# Design review: a minibinder for an archaeal Roadblock/LAMTOR2 protein

A binder for this site has to cover a largely nonpolar helical surface, where small alanines lie among bulky aliphatic side chains and a tryptophan, while accommodating the charged and polar groups around it. The target is a Roadblock/LAMTOR2 domain-containing protein from a Euryarchaeota archaeon.

Target sequence: MASLVDGDVVGASPNLDGLLGAFLGEVPDATGVLVTGESGNPIASKLAAERIQLIAASAMATLAAWAGEVVAANLRLSGMWGVTIEGPTWKVIVAPTPSHAAVVLVTLEKPSDAPRVQRALPGLLRAVDRSLGGRKTQ

Starting binder, 67 residues: SEELIESLQSKMKELSKLMKKLRAKGGESFFGFDDDDDDDEEIKEILSKAKELMSEILEEIFILLSQ

Structure prediction before any mutation:
Amino acid sequence: MASLVDGDVVGASPNLDGLLGAFLGEVPDATGVLVTGESGNPIASKLAAERIQLIAASAMATLAAWAGEVVAANLRLSGMWGVTIEGPTWKVIVAPTPSHAAVVLVTLEKPSDAPRVQRALPGLLRAVDRSLGGRKTQ
Amino acid sequence: SEELIESLQSKMKELSKLMKKLRAKGGESFFGFDDDDDDDEEIKEILSKAKELMSEILEEIFILLSQ
Repeated sequence: MASLVDGDVVGASPNLDGLLGAFLGEVPDATGVLVTGESGNPIASKLAAERIQLIAASAMATLAAWAGEVVAANLRLSGMWGVTIEGPTWKVIVAPTPSHAAVVLVTLEKPSDAPRVQRALPGLLRAVDRSLGGRKTQ
Repeated sequence: SEELIESLQSKMKELSKLMKKLRAKGGESFFGFDDDDDDDEEIKEILSKAKELMSEILEEIFILLSQ
């Protein structure tokens, strides 16, 4: 079992729970993460929330990403990386994966190294896409 | 409230389909600058349905969060 973690299993697409845990370990300023499916359903999370709150947050994250796409298109701006919502002591980043198969929501508490979180986020988005692409044979 | 959760998820799936249709029409990239009324009417219908669904979805989300 241990040899598979460093060899064949690591060479394959990691599961979402492991991927989210690794992200939070790499970027300790991030306090939570949530992955939603294409239709706004919760798929995976490392977020301190009840089931109903996760369902609502997943739908709202998906709606936020869709709204950002519409804003960019309406203003004739190319590409949309994500939506950032910022409060006095917190920040939430919502970003679709490149394939649009998922939307990822990340929570941060301030003070935080937001640039470090922003630098790590694209890798997470690509890894989520790879994990979901490996499951296409549903 | 499992019925409300099922209703919300069903409406989100329907809205996802409408967003896919909008992306397929390329409206976000060009905004329909020509005067082709047939394409404009279809886009308007999709947006009208999406608006109604978003309103219902937001209402159901707030009901879920208020219980």

Every structure and outcome here is computed, and none has been tested experimentally.

The binder's first helix runs from target Arg51 past Trp66 to Glu69. Its second helix meets target Ala73 and Asn74, and its third covers target Ile52, Ala56, Ala59 and Met60. Each candidate makes several replacements in the parent sequence, meaning the best binder so far, and is compared with it. Replacements carry forward only where stated.

## The third helix and the Ala73 edge of the target

Candidate 1 combines R23Y, I61V and L64T. In the parent sequence, Arg23 forms a salt bridge with target Glu69, Ile61 rests on target Ala59 and Met60, and Leu64 covers target Ile52. Computed binding goes down. The binder cannot be placed reliably, so its new contacts are unknown. Removing a charge pair while shrinking two hydrophobic side chains is a plausible cause.

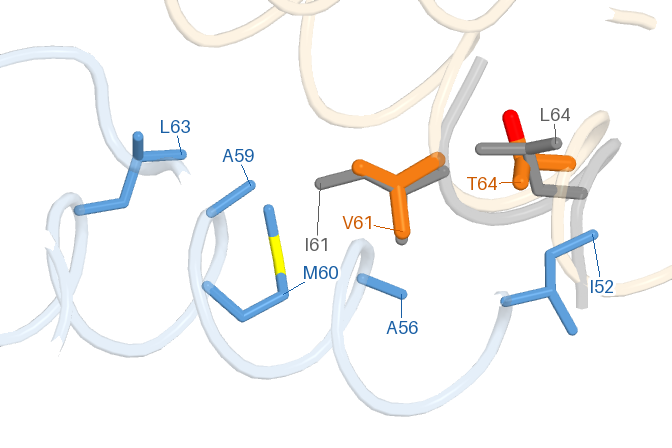
I61V and L64T, with old side chains in gray, new ones in orange, and target Ile52, Ala56, Ala59, Met60 and Leu63 in blue. Dashes in these pictures mark polar contacts in a single prediction; the text counts only contacts that most of the models share.

Candidate 2 makes Q9R in the first helix and F31W in the second. Binder Gln9 has no lasting partner, while Phe31 lies against target Ala73 and Asn74. Computed binding is essentially unchanged. Neither new side chain holds a steady contact, which suggests that the original ring contributes little in this setting.

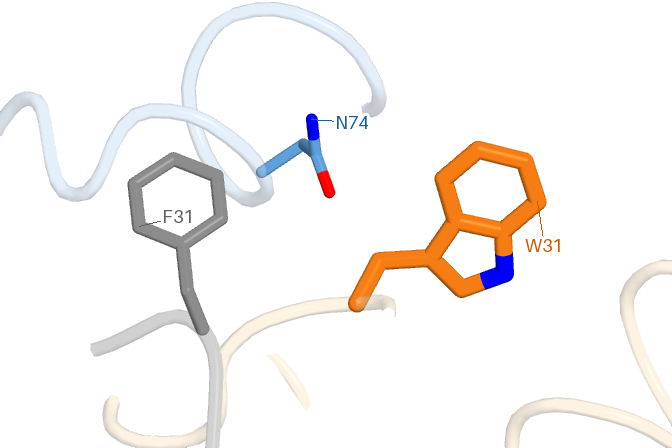
F31W near target Asn74, with the old binder laid onto the new pose.

Candidate 3 brings together E28F, L64Q and L65M. Binder Glu28, in the second helix, makes no consistent contact, whereas Leu64 and Leu65 sit on target Ile52 and Ala56, respectively. The set is predicted to diminish binding greatly. No dependable pose emerges. A polar glutamine may cover target Ile52 poorly, though the other replacements could share the blame.

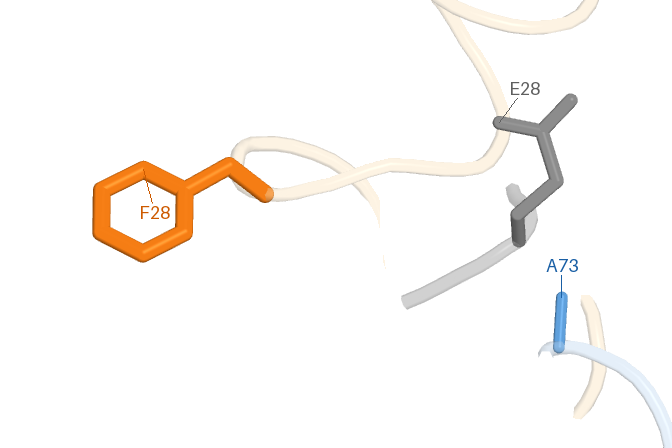
E28F near target Ala73, with the variant laid onto the earlier design's pose.

Candidate 4 introduces E28L and S29A in the second helix and S55K in the third. None of the old residues engages the target steadily. Computed binding goes up, and this becomes the parent sequence. Leu28 grazes target Glu69, Val70, Ala73 and Asn74, Ala29 brushes target Ala73, and Lys55 finds no regular partner. Removing an acid near target Glu69 may help, as may alanine's preference for helices, but such light contacts leave the cause open.

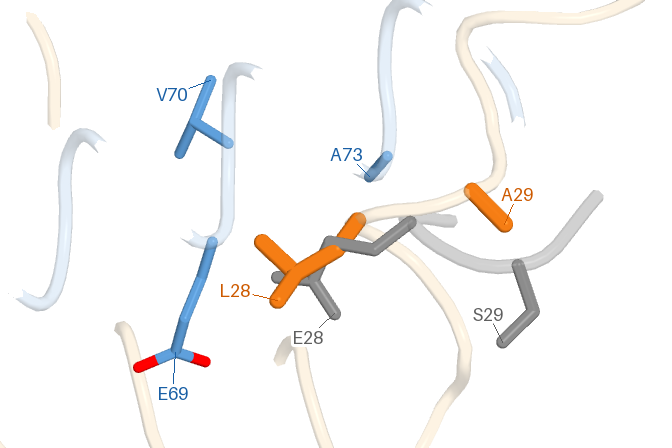
E28L and S29A beside target Glu69, Val70 and Ala73.

## Target Trp66 and the Glu38 loop

Candidate 5 carries L15W, L28S and L65V. Binder Leu15, in the first helix, leans on target Trp66, Leu28 skims the edge around target Ala73, and Leu65 now covers target Ala56 and Met60. These replacements are predicted to diminish binding. Trp15 reaches target Leu63 and Trp66, but binder Met12 and Ser16 lose that tryptophan. Ser28 disengages and Val65 keeps only a light touch. Despite some gains elsewhere, the large ring may displace its neighbors while the smaller residues leave gaps.

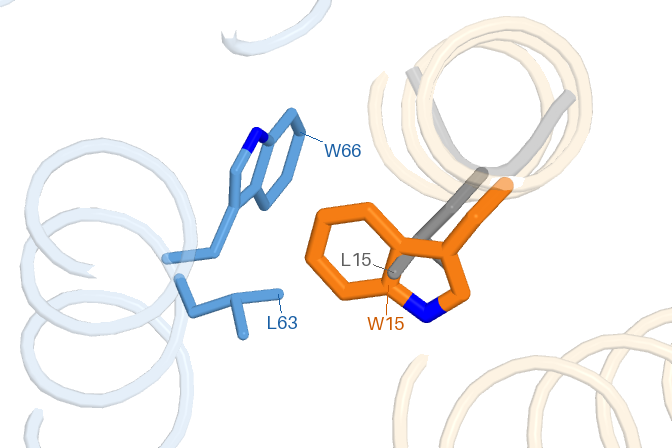
L15W beside target Leu63 and Trp66.

Candidate 6 consists of M12L, M19I and F33L. In the first helix, Met12 spans target Ser39, Ala59, Thr62, Leu63 and Trp66, and Met19 also meets target Trp66. Phe33, in a binder loop, just reaches target Arg76. Computed binding goes down. Leu12 retains only target Ala59, Ile19 stays on target Trp66, and Leu33 brushes target Asn74. Binder Ser16 also loses target Ser39. Branched leucine probably lacks the reach of methionine at position 12.

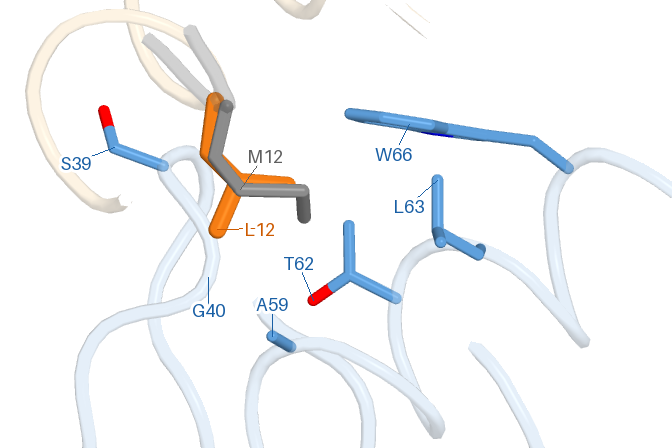
M12L among target Ser39, Gly40, Ala59, Thr62, Leu63 and Trp66.

In candidate 7, the replacements are K20H, A29V and F31T. Binder Lys20 pairs with target Glu38, while Ala29 lightly touches target Ala73 and Phe31 grazes target Val70 and Asn74. Computed binding goes down sharply. Val29 settles on target Ala73, but His20 only skims target Glu38, and Thr31 scarcely reaches target Arg76. Binder Ser16 also loses its hydrogen bond to the backbone of target Glu38. Histidine is mostly uncharged at neutral pH, so it likely holds this loop poorly.

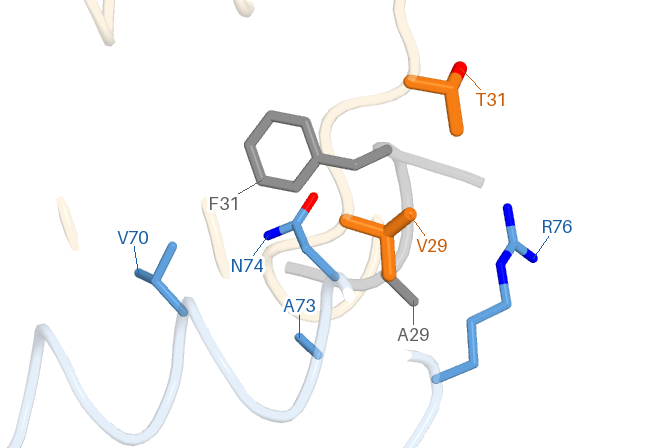
A29V and F31T with target Val70, Ala73, Asn74 and Arg76.

Candidate 8 alters the first helix with M12E, S16Y and R23M. Binder Met12 fills the space between target Ser39 and Trp66, and Ser16 touches both while bonding to the backbone of target Glu38. Arg23 pairs with target Glu69 and rests on target His100. The combination is predicted to diminish binding severely. Glu12 contacts target Ser39, Gly40 and Ala59, and Met23 moves to target Trp66. Tyr16 lies against target Glu38, Thr62 and Trp66 and bonds to the backbone of target His100. These contacts probably cannot pay for a lost salt bridge and a charge in largely nonpolar surroundings.

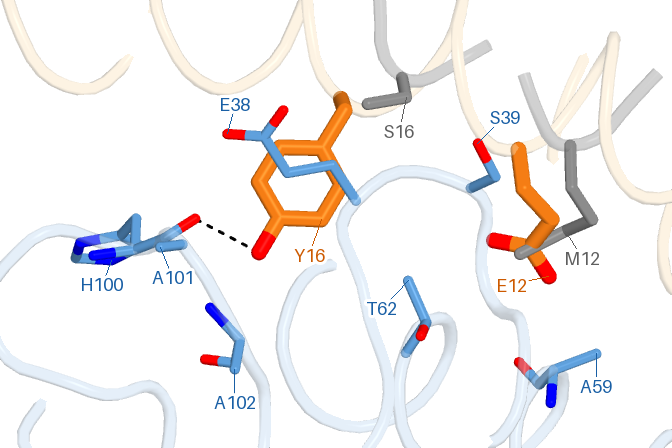
M12E and S16Y with target residues including Glu38, Ser39, Ala59, Thr62 and His100.

## The target surface around Arg51 and Ile55

Candidate 9 installs aromatic rings through I5Y, M19F and I61F. Binder Ile5 sits on target Ile55, Met19 on target Trp66, and Ile61 on target Ala59 and Met60. Computed binding goes down by a wide margin. The complex is too uncertain for contacts to be assigned, but the rings may be too bulky where the helices approach closely.

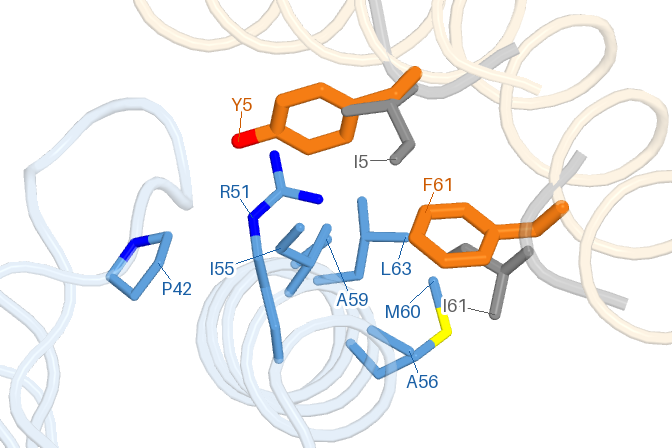
I61F and I5Y with target residues including Arg51, Ile55, Ala59 and Met60.

Candidate 10 makes E2L, L8I and F31Y. Binder Glu2 forms a salt bridge with target Arg51, Leu8 grazes target Ile55, and Phe31 brushes target Val70 and Asn74. The changes are predicted to diminish binding. Leu2 has no steady partner, and Ile8 and Tyr31 only skim target Ala59 and Asn74, respectively. Binder Met54 gains target Leu63 as Ile61 loses target Ala59. The missing charge pair may loosen this end of the first helix.

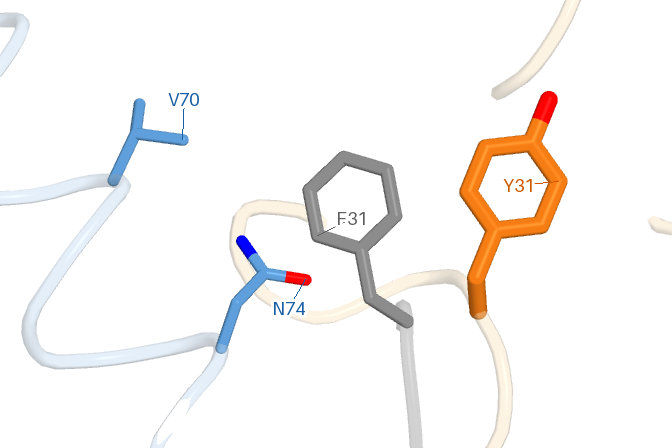
F31Y beside target Val70 and Asn74.

Candidate 11 pairs I5L with I57Y. Binder Ile5 contacts target Ile55, and Ile57, in the third helix, lies just within reach of target Leu63. Computed binding goes down steeply. With no trustworthy pose, crowding by the tyrosine cannot be told apart from a need for isoleucine's shape at position 5.

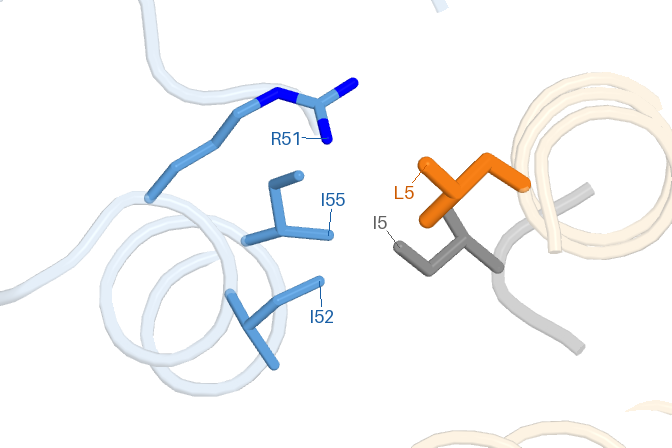
I5L near target Arg51, Ile52 and Ile55.

Candidate 12 contains K13Y, L28I and L64A. Binder Lys13 brushes target Ser39, Leu28 skims the edge around target Ala73, and Leu64 covers target Ile52. Together they are predicted to diminish binding greatly. Tyr13 remains a glancing contact, Ile28 disengages, and Ala64 still meets target Ile52. Binder Ile5 and Leu65 gain target Ile52 and Gln53, respectively, while Ser16 loses its hold on target Glu38 and Ser39. The binder may shift toward the space left at position 64, at the expense of the loop.

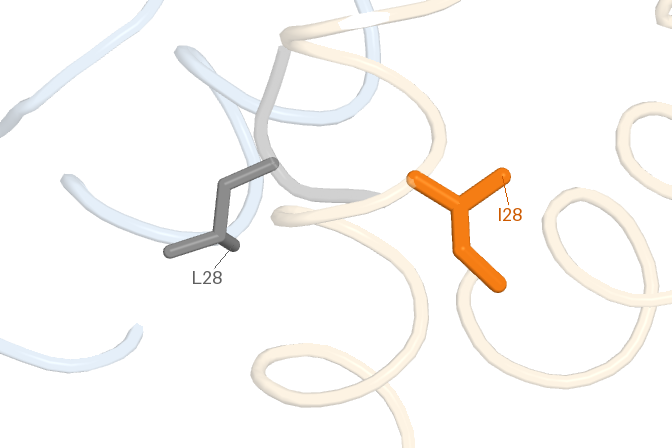
L28I, with the old binder laid onto the new pose and no target residue close enough to be drawn.

Candidate 13 joins I5T and K13F, at positions that rest on target Ile55 and graze target Ser39, respectively. Computed binding goes down. Thr5 keeps its partner and Phe13 sits more firmly on target Ser39, but the salt bridge from binder Glu2 to target Arg51 disappears. Threonine is branched like isoleucine but offers less nonpolar surface, so it may secure the helix end less well.

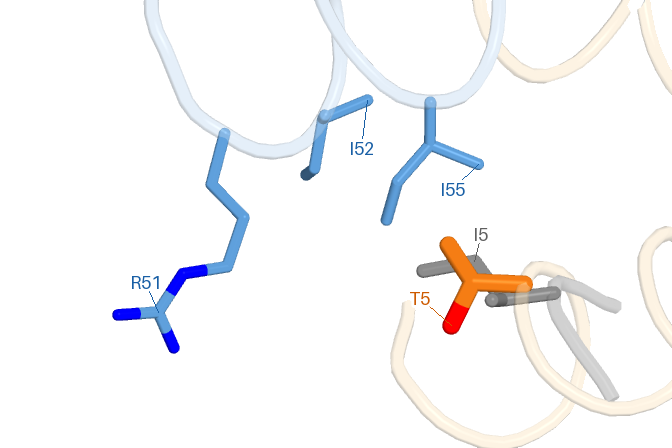
I5T near target Arg51, Ile52 and Ile55.

## The target helix from Ala56 to Val70 and its neighbors

Candidate 14 combines S16A, R23Y and L28R. Binder Ser16 bonds to the backbone of target Glu38, Arg23 pairs with target Glu69, and Leu28 lightly touches that same acid and its neighbors. Computed binding goes far down. Ala16 still meets target Ser39 and Trp66 but lacks the hydrogen bond, Tyr23 offers target Glu69 only a hydrogen bond, and Arg28 lands near target Arg76. Weaker polar pairing and repulsion between like charges probably add up.

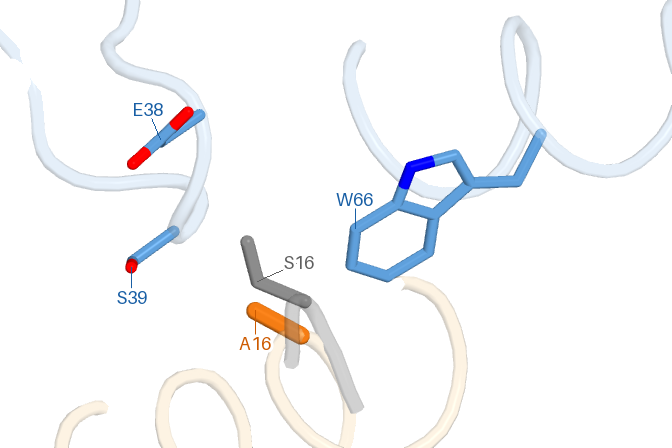
S16A beside target Glu38, Ser39 and Trp66.

Candidate 15 introduces L15S, M19F and F33Y. Binder Leu15 and Met19 both lie on target Trp66, and Phe33 grazes target Arg76. Computed binding holds about level, and the parent sequence stays. Ser15 still contacts target Trp66, Phe19 covers target Trp66 and Val70, and Tyr33 brushes target Asn74. Position 15 seems not to need bulk, although a gain at position 19 could mask a loss.

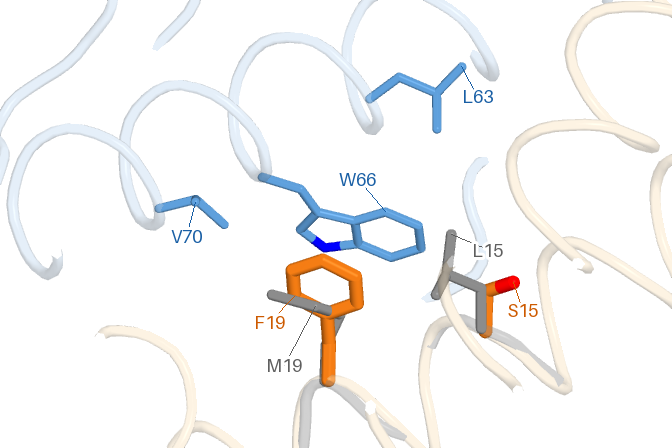
M19F and L15S with target Leu63, Trp66 and Val70.

Candidate 16 carries K20R, F31W and I61L. Binder Lys20 pairs with target Glu38, Phe31 skims target Val70 and Asn74, and Ile61 covers target Ala59 and Met60. The set is predicted to boost binding, and all three replacements enter the parent sequence. Arg20 preserves the salt bridge, Trp31 settles on target Val70, Leu61 adds target Ala56, and Met54 gains target Leu63. Broader nonpolar coverage is the likely benefit. F31W brings no evident gain in candidate 2, so any contribution from it may depend on its surroundings.

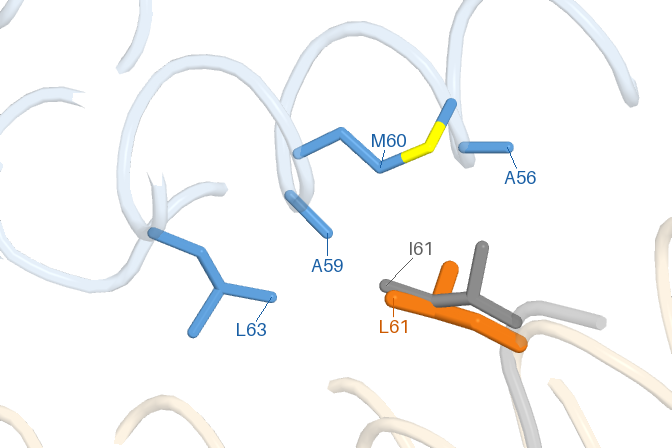
I61L among target Ala56, Ala59, Met60 and Leu63.

Candidate 17 makes M12H and M19L. Binder Met12 touches target Ser39, Ala59, Thr62, Leu63 and Trp66, and Met19 shares that tryptophan. Computed binding goes down drastically. The binder's placement is unresolved, but a rigid, polar ring may be a poor substitute for flexible methionine, in keeping with the other replacements at position 12.

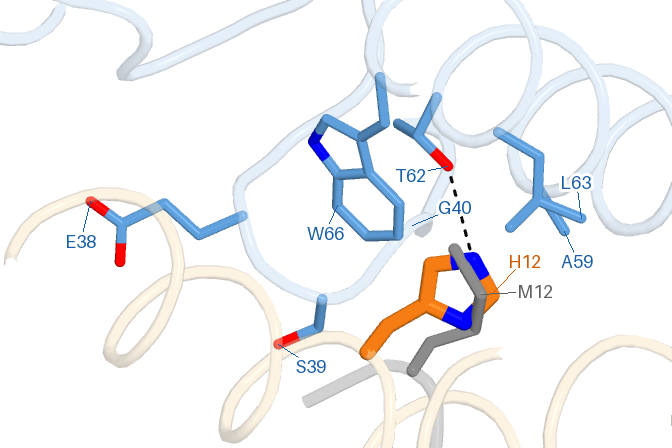
M12H with target residues including Ser39, Ala59, Thr62, Leu63 and Trp66.

Candidate 18 pairs L15A with M54I. Binder Leu15 rests on target Trp66, and Met54, in the third helix, on target Leu63. Computed binding goes up, and both replacements are kept. Ala15 maintains its contact and Ile54 reaches both target Leu63 and Trp66, although Met12 gives up target Leu63. The small alanine may make room for isoleucine, which would fit the earlier results with serine and tryptophan at position 15.

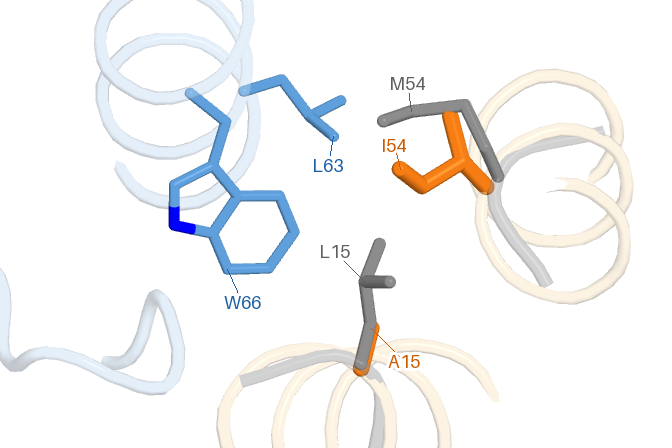
M54I and L15A beside target Leu63 and Trp66.

## The interface as a whole

Candidate 18 is the best design overall, with a confidently modelled interface and computed binding far above that of the start. It carries L15A, K20R, E28L, S29A, F31W, M54I, S55K and I61L.

Final sequence: SEELIESLQSKMKEASKLMRKLRAKGGLAFWGFDDDDDDDEEIKEILSKAKELIKEILEELFILLSQ

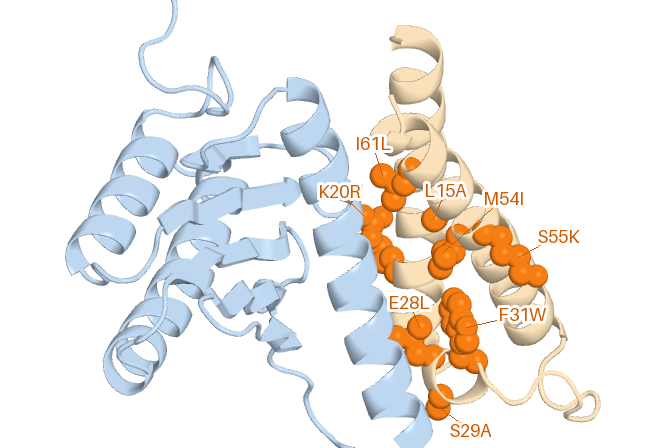
The final complex, with the target in pale blue, the binder in pale orange, and side chains that differ from the start as orange spheres.

Because replacements always come in groups, preferences at single positions are inferences. At the center, the predictions favor a long, flexible Met12 between target Ser39, Ala59, Thr62 and Trp66. Around target Trp66, they favor a small residue at binder position 15, isoleucine at 54 and methionine at 19, where phenylalanine can be tolerated. Aliphatic side chains cover the rest of the target helix: binder Ile5 on target Ile55, Ile57 on target Leu63, Leu64 on target Ile52, and Leu61 and Leu65 over target Ala56 and Met60.

At the rim, the predictions favor complementary charges, with Glu2 facing target Arg51, Arg20 facing target Glu38 and Arg23 facing target Glu69, plus the small Ser16 bonding to the backbone of target Glu38. Binder Ala29 and Trp31 cover target Ala73 and Val70, while the backbones of binder Leu28 and Gly32 form hydrogen bonds with target Asn74.

The predictions disfavor designs that break those polar pairs, put branched or polar residues at binder position 12, or place a positive charge at 28. They also weigh against small or polar residues at 64 and aromatic bulk at 5, 15, 57 or 61.